Binder design against muconolactone Delta-isomerase

Target sequence: MLFLIHFEVTVPADTPTELKEQLRQGEHARAFEFIEAGKLRRIWRPVGTADTCCIWEADSLEELHAAVRSLPLYPYMKLSVTPLVEHPVAVAWKKEHGPMPAF

Starting binder sequence: FEEELARELRRVVERVAGRAGSETIANIARMAYKSFRRDLRQIAEEFRRSRHGTRRRERREMRKLLRAYKRVLRAFLNA

Predicted starting complex, target first:
Amino acid sequence: MLFLIHFEVTVPADTPTELKEQLRQGEHARAFEFIEAGKLRRIWRPVGTADTCCIWEADSLEELHAAVRSLPLYPYMKLSVTPLVEHPVAVAWKKEHGPMPAF
Amino acid sequence: FEEELARELRRVVERVAGRAGSETIANIARMAYKSFRRDLRQIAEEFRRSRHGTRRRERREMRKLLRAYKRVLRAFLNA
């Protein structure tokens, strides 16, 4: 299953600088593990923000929840999750023309 | 005094590392202890250089730092 996820992250302003850097580095390291596992499929910055928008693959809501709460920044996140299915246009295109164009 | 604060933080660090579901979080907790000790030394050095710094003000800044570190680590226990 694919999920569109938007992350808003707010770390408390009085968090020590060294600790903020450690959180950032740990977040990147954990995200790389999910990329390598084929779970974090795409990741972007919404234009004009410090937010994250991504496509996440998981086999259940329980798997998705466990994956997200394992991120070091999870305590400071506000998420919105949109489950996705194949659009009828994409189904029709594949029938007529083959695979969808690549990113 | 500084060793007392470090001992307080170490107890939380060990609790987080023992309950961590990922090595990433455990490593953050261990590195946080090391960076806390560096930050304490920096506060002490700044107050030694200041003509208007007091021991009372120095200790207050060190306790404020401890509270910030403990807040972050405790968030891992509640996640």
């Amino acid at each position: 299953m694919l999920f569109l996820i938007h992350f808003e992250v707010t770390v408390p302003a009085d968090t020590p600088t060294e600790l903020k850097e450690q959180l950032r580095q740990g977040e990147h390291a954990r995200a790389f593990e999910f990329i390598e596992a084929g779970k974090l499929r795409r990741i972007w910055r919404p234009v004009g923000t410090a937010d994250t928008c991504c496509i996440w693959e998981a086999d259940s809501l329980e798997e998705l929840h466990a994956a997200v709460r394992s991120l070091p920044l999870y305590p400071y996140m506000k998420l919105s999750v949109t489950p996705l299915v194949e659009h009828p246009v994409a189904v029709a295109w594949k029938k007529e023309h083959g695979p969808m164009p690549a990113f | 005094f500084e060793e007392e604060l470090a001992r307080e933080l170490r107890r939380v660090v060990e609790r987080v590392a023992g309950r961590a579901g990922s090595e990433t979080i455990a490593n953050i907790a261990r590195m946080a202890y090391k960076s806390f000790r560096r930050d304490l030394r920096q506060i002490a050095e700044e107050f030694r250089r200041s003509r208007h710094g007091t021991r009372r003000r120095e200790r207050r800044e060190m306790r404020k730092l401890l509270r910030a570190y403990k807040r972050v680590l405790r968030a891992f226990l509640n996640a």

All structures and outcomes here were computed, and none was confirmed by experiment.

1. Val72→Ala + Ala75→Arg changed binder helix 3, where Val72 had touched target Leu19 and Leu23, and Ala75 target Pro75. The pair boosted predicted binding and became the parent, the design to beat. Ala72 made a backbone hydrogen bond to target Tyr76, while Arg75 lay against that ring and bonded to the target's Pro75 backbone. Binder Ser22 and Ile25 gained contacts too, so a reseated interface probably outweighed the backbone bonds lost at target Gln22.

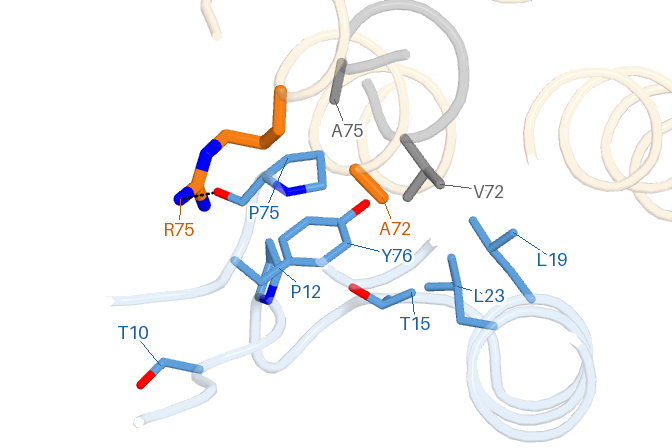
Val72→Ala + Ala75→Arg, with old side chains gray, new ones orange, and target residues including Leu19, Pro75 and Tyr76 blue. Only one of the repeated predictions is pictured each time, with dashes for its possible hydrogen bonds; the text follows the consensus of the predictions, so the two can differ.

2. Ser35→Thr + Tyr69→Lys + Ala72→Phe + Phe76→Trp replaced partners of target Glu18 and Gln22 (Ser35), Pro16 and Leu19 (Tyr69), Tyr76 (Ala72), and Pro72, Pro75 and Tyr76 (Phe76). The variant was predicted to bind far less strongly than the parent. It had no reliable placement, perhaps because two enlarged side chains crowded the interface.

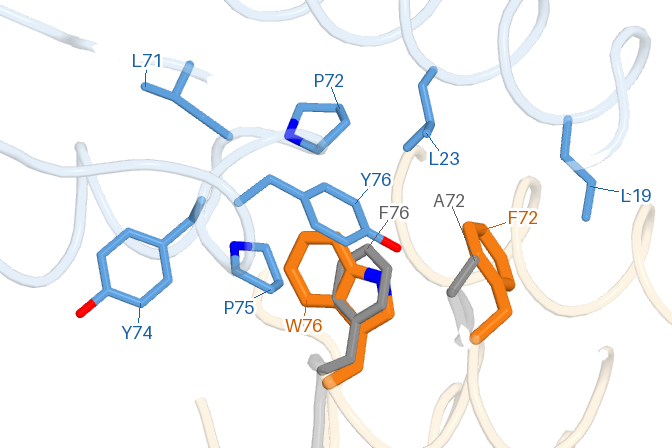
Phe76→Trp and Ala72→Phe near target Leu23, Pro72 and Tyr76.

3. Ser22→Leu + Arg38→Phe + Leu65→Asp + Phe76→Val altered Ser22's hydrogen bond to the target's Ser70 backbone, Arg38's salt bridge with target Glu18, Leu65's faint contact with target Pro16, and Phe76's nonpolar patch. This binder greatly underperformed the parent in predicted binding. Its position was uncertain, plausibly because two polar links and an aromatic ring disappeared together.

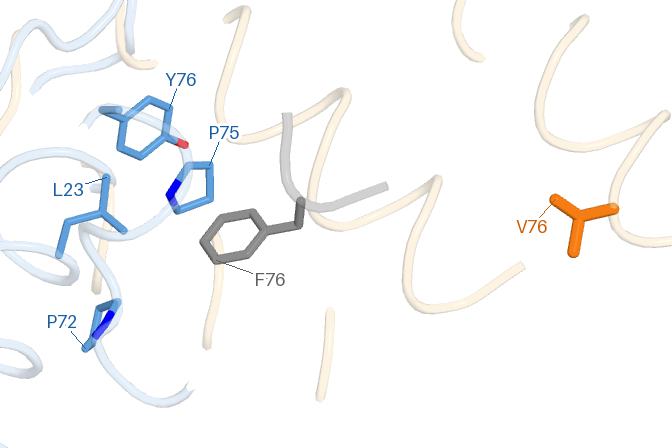
Phe76→Val, overlaid on the parent's pose, near target Leu23, Pro72 and Pro75.

4. Gly21→Tyr + Ala32→His enlarged residues that had grazed target Arg69 and Ser70, and Leu19 and Gln22, respectively. The modelled interaction was severely undermined. Tyr21 hydrogen-bonded to target Arg69 and His32 to target Gln22, but binder Thr24, Ile25 and Ser35 each lost a contact. The added bulk may have displaced the helix.

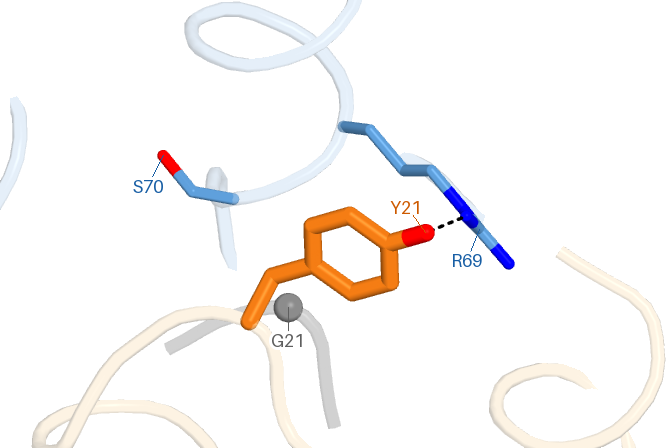
Gly21→Tyr beside target Arg69 and Ser70.

5. Ser22→Lys + Ile28→Phe + Tyr69→Gln + Phe76→Tyr involved Ile28, which rested on target Gln22, Leu23 and Pro72, and the binder's contacts with target Ser70, Pro16, Leu19 and Pro75. The set worsened predicted binding sharply. No dependable complex emerged; extra bulk and polarity may have suited these largely nonpolar surfaces poorly.

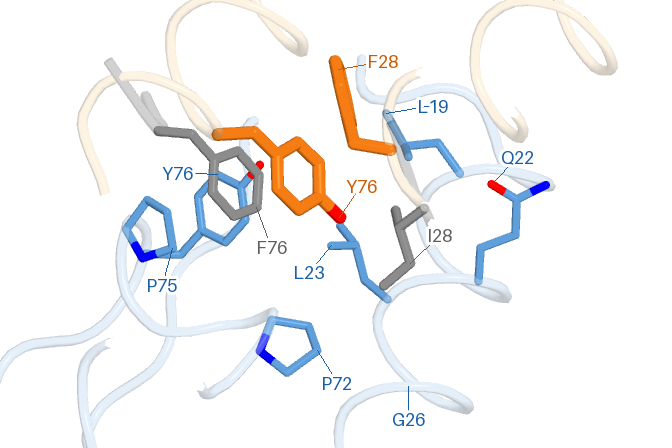
Phe76→Tyr and Ile28→Phe, overlaid on the parent's pose, near target Leu23 and Pro72.

6. Gly21→His + Ile28→Thr + Met31→Asn + Arg71→Met revisited Gly21 and Ile28, along with Met31, marginally near target Gln22, and Arg71, which touched target Pro12 and paired with Asp14. The binder became weaker in prediction. His21 bonded to target Arg69 and Asn31 met Gln22, but Thr28 kept only target Leu23 and Met71 could form no salt bridge. Those losses probably dominated.

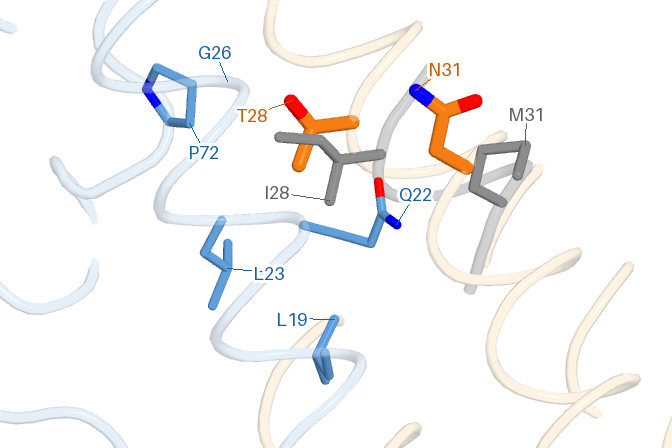
Ile28→Thr and Met31→Asn near target Gln22, Leu23 and Pro72.

7. Gly21→Glu + Ile28→Val + Met31→Leu + Asp39→Glu changed three of the same positions and Asp39, which sat near the like charge of target Glu18. These substitutions boosted predicted binding and were carried forward. Glu21 formed a salt bridge with target Arg69, Val28 kept all of isoleucine's partners, and Leu31 settled against target Gln22 with a backbone hydrogen bond. Glu39 only brushed target Pro16 and Glu18. Charge pairing and eased repulsion may both have helped, though neither was isolated.

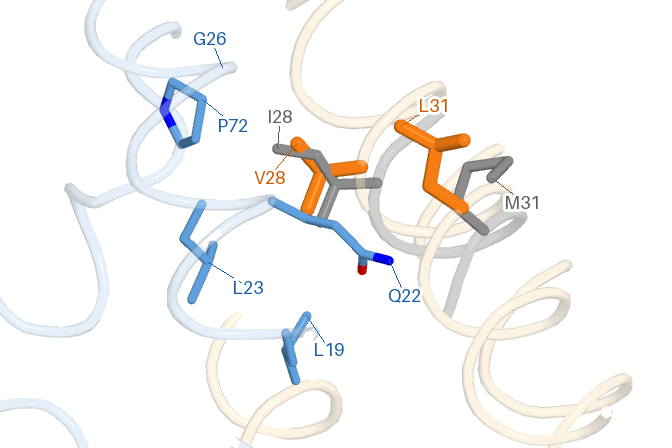
Ile28→Val and Met31→Leu near target Gln22, Leu23 and Pro72.

8. Glu21→Lys + Ile25→Leu + Arg38→Val + Leu73→Ile affected the salt bridges to target Arg69 and Glu18, Ile25's seat on target Ser70, Leu71, Pro72 and Tyr74, and Leu73's slight contact with target Tyr76. Predicted binding fell far below the parent's. The variant could not be placed reliably, likely because both bridges were gone and Lys21 would face another positive charge.

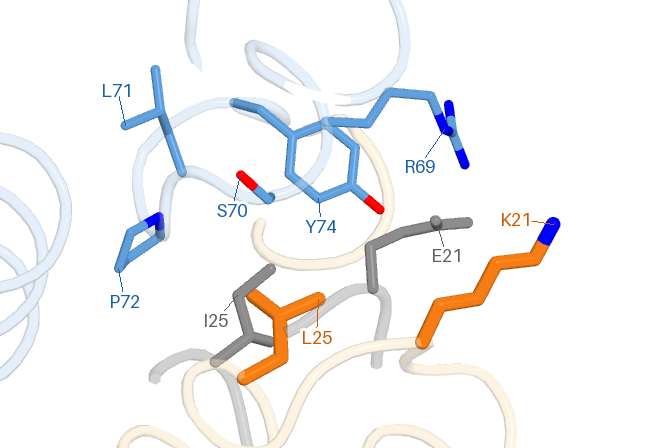
Ile25→Leu and Glu21→Lys, overlaid on the parent's pose, near target Arg69, Ser70 and Pro72.

9. Tyr69→Leu + Leu73→Glu replaced the ring covering target Pro16 and Leu19 and a residue at the fringe of target Tyr76. This binder greatly underperformed the parent in the prediction. With no trustworthy structure, either the missing ring or the new charge could have been responsible.

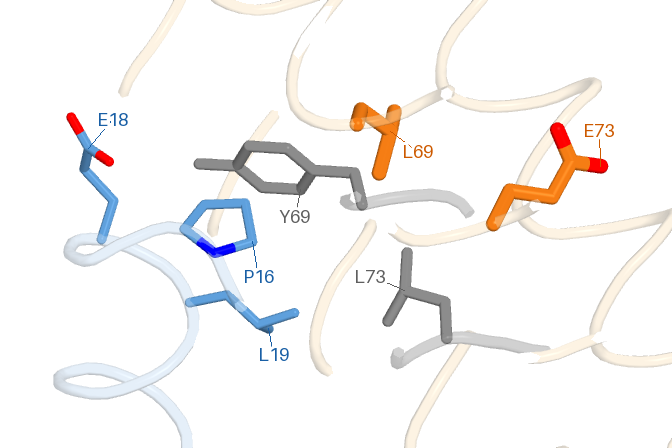
Tyr69→Leu + Leu73→Glu with target Pro16, Glu18 and Leu19.

10. Glu21→Asp + Glu39→Ser + Tyr69→Phe + Arg75→Lys altered the binder's contacts with target Arg69, Glu18, Pro16 and Leu19, and Pro75 and Tyr76, respectively. The computed interaction was badly undermined, and the docking was uncertain. Although the substitutions were mostly conservative, side-chain reach or the tyrosine hydroxyl may have mattered.

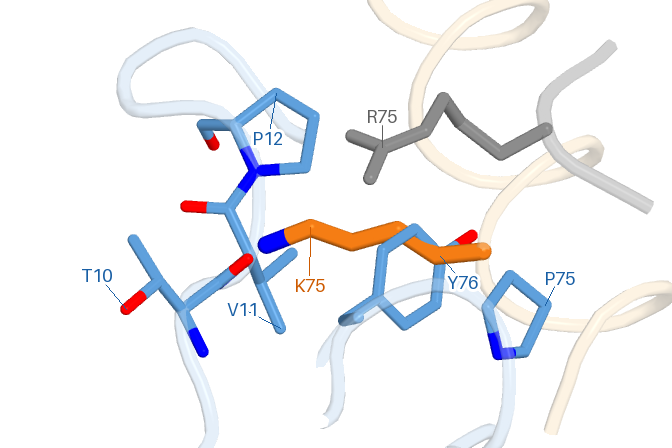
Arg75→Lys, overlaid on the parent's pose, near target Pro12, Pro75 and Tyr76.

11. Ala32→Val + Arg38→Tyr + Arg75→Lys changed residues bonded to target Gln22, Glu18 and Pro75, respectively. The combination worsened predicted binding greatly and left no credible pose. Valine may have crowded a close backbone approach, tyrosine could not form the salt bridge, and lysine lacked arginine's flat, hydrogen-bonding end group.

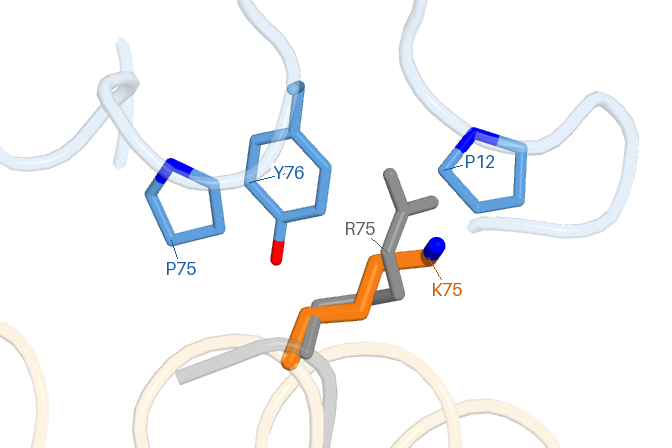
Arg75→Lys beside target Pro12, Pro75 and Tyr76.

12. Glu39→Gly + Ala68→Ile + Leu73→Met + Arg75→Ala covered two peripheral residues, Ala68 against target Asp14 and Pro16, and Arg75 at target Pro75 and Tyr76. The binder became much weaker in prediction. Its placement was unresolved; removing arginine's hydrogen bond and crowding position 68 were both plausible causes.

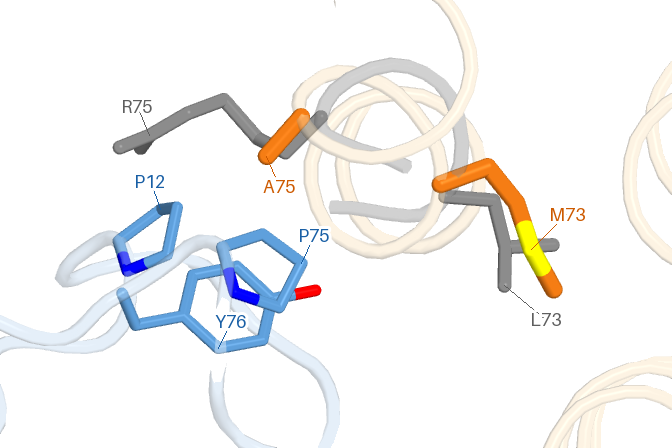
Arg75→Ala and Leu73→Met, overlaid on the parent's pose, with target Pro12, Pro75 and Tyr76.

13. Ile25→Tyr + Ala68→Tyr + Tyr69→Val + Phe76→Val changed the two residues on target Pro16 and the two flanking target Pro72, with Phe76 by now also touching target Leu23 and Tyr74. Predicted binding was greatly reduced, with no convincing complex. Adding rings at snug sites while removing two others probably spoiled the fit.

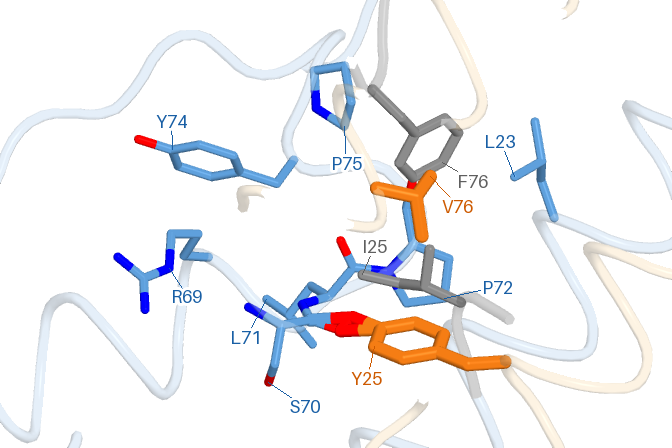
Ile25→Tyr and Phe76→Val near target Leu23, Pro72 and Tyr74.

14. Ala68→Ser + Leu73→Tyr + Phe76→Ala replaced contacts with target Asp14 and Pro16, the edge of Tyr76, and the patch around Pro72, respectively. The variant was predicted to bind far less strongly than the parent. Ser68 kept alanine's partners and Tyr73 reached target Leu19, but Ala76 retained only target Pro75, and binder Val28 and Ala79 lost contacts. Removing the phenyl ring was the likeliest cause.

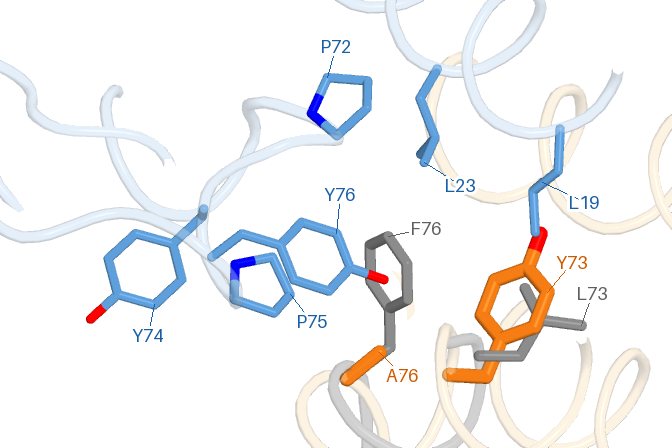
Phe76→Ala and Leu73→Tyr near target Leu19, Pro72 and Pro75.

15. Glu8→Gln + Phe47→Gly + Ala68→Gly combined two residues lacking steady target contacts with the alanine on target Asp14 and Pro16. This binder outperformed the parent in predicted binding and replaced it. Gly68 only skimmed the target's Asp14–Pro16 loop, while Ala72 gained target Thr15 and Ser35 lost its packing against target Glu18. Glycine may have let helix 3 sit closer, but the contacts could not rule out a role for the other two substitutions.

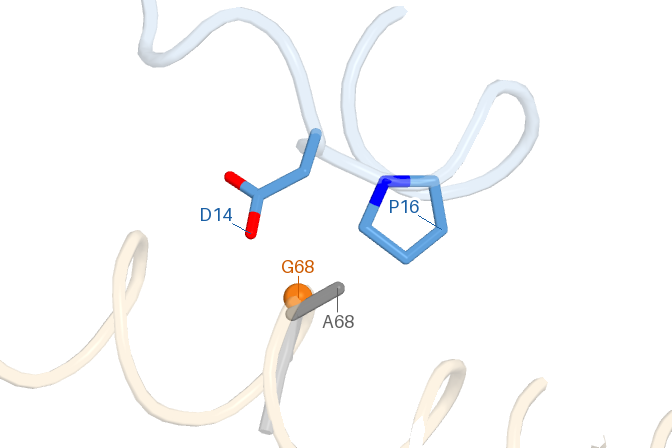
Ala68→Gly beside target Asp14 and Pro16.

16. Leu31→Ala + Tyr69→Asp shortened the residues lying against target Gln22, and Pro16 and Leu19, respectively. The predicted interaction was severely undermined. No reliable pose remained, probably because nonpolar coverage shrank and a charge arrived at a hydrophobic patch.

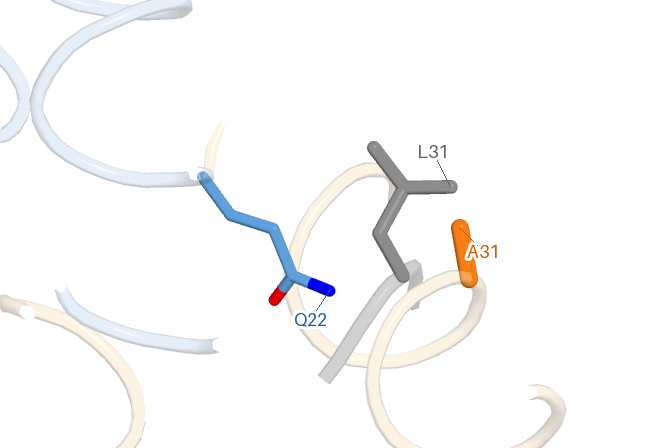
Leu31→Ala, overlaid on the parent's pose, beside target Gln22.

The best design came from step 15 and carried the substitutions of steps 1, 7 and 15. It was predicted to bind far better than the start, with a confidently modelled interface.

Final binder sequence: FEEELARQLRRVVERVAGRAESETIANVARLAYKSFRRELRQIAEEGRRSRHGTRRRERREMRKLLRGYKRALRRFLNA

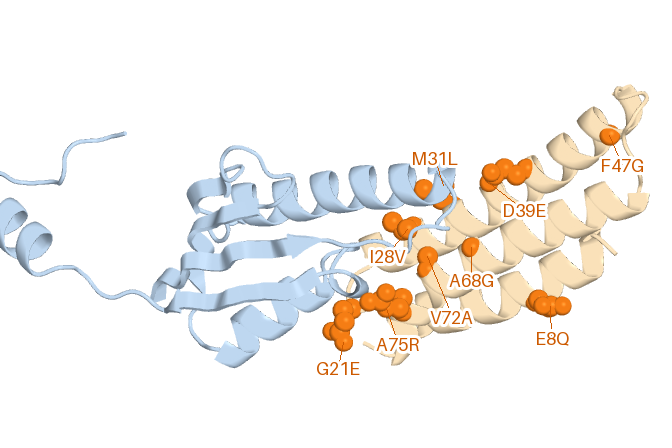
The final complex, with the target pale blue, the binder pale orange and side chains differing from the start as orange spheres.

The predictions favor a nonpolar centre: binder Ile25, Val28 and Phe76 around target Pro72, the last two also reaching Leu23, and binder Tyr69 over target Pro16 and Leu19. Around it they favor matched charges, with binder Glu21 facing target Arg69, Arg38 facing Glu18, and Arg71 facing Asp14. Hydrogen bonds complete the interface, from binder Ser22 and Arg75 to the target's Ser70 and Pro75 backbones, and from binder Leu31, Ala32 and Ser35 to target Gln22.

They disfavor bulk at binder positions 32, 68 and 72, aromatic or positive residues at 21, and loss of the salt bridges. Every variant replacing Tyr69, Arg75 or Phe76 fared far worse in prediction, even with a similar side chain. Because substitutions always came in groups, each single-position preference remains an inference.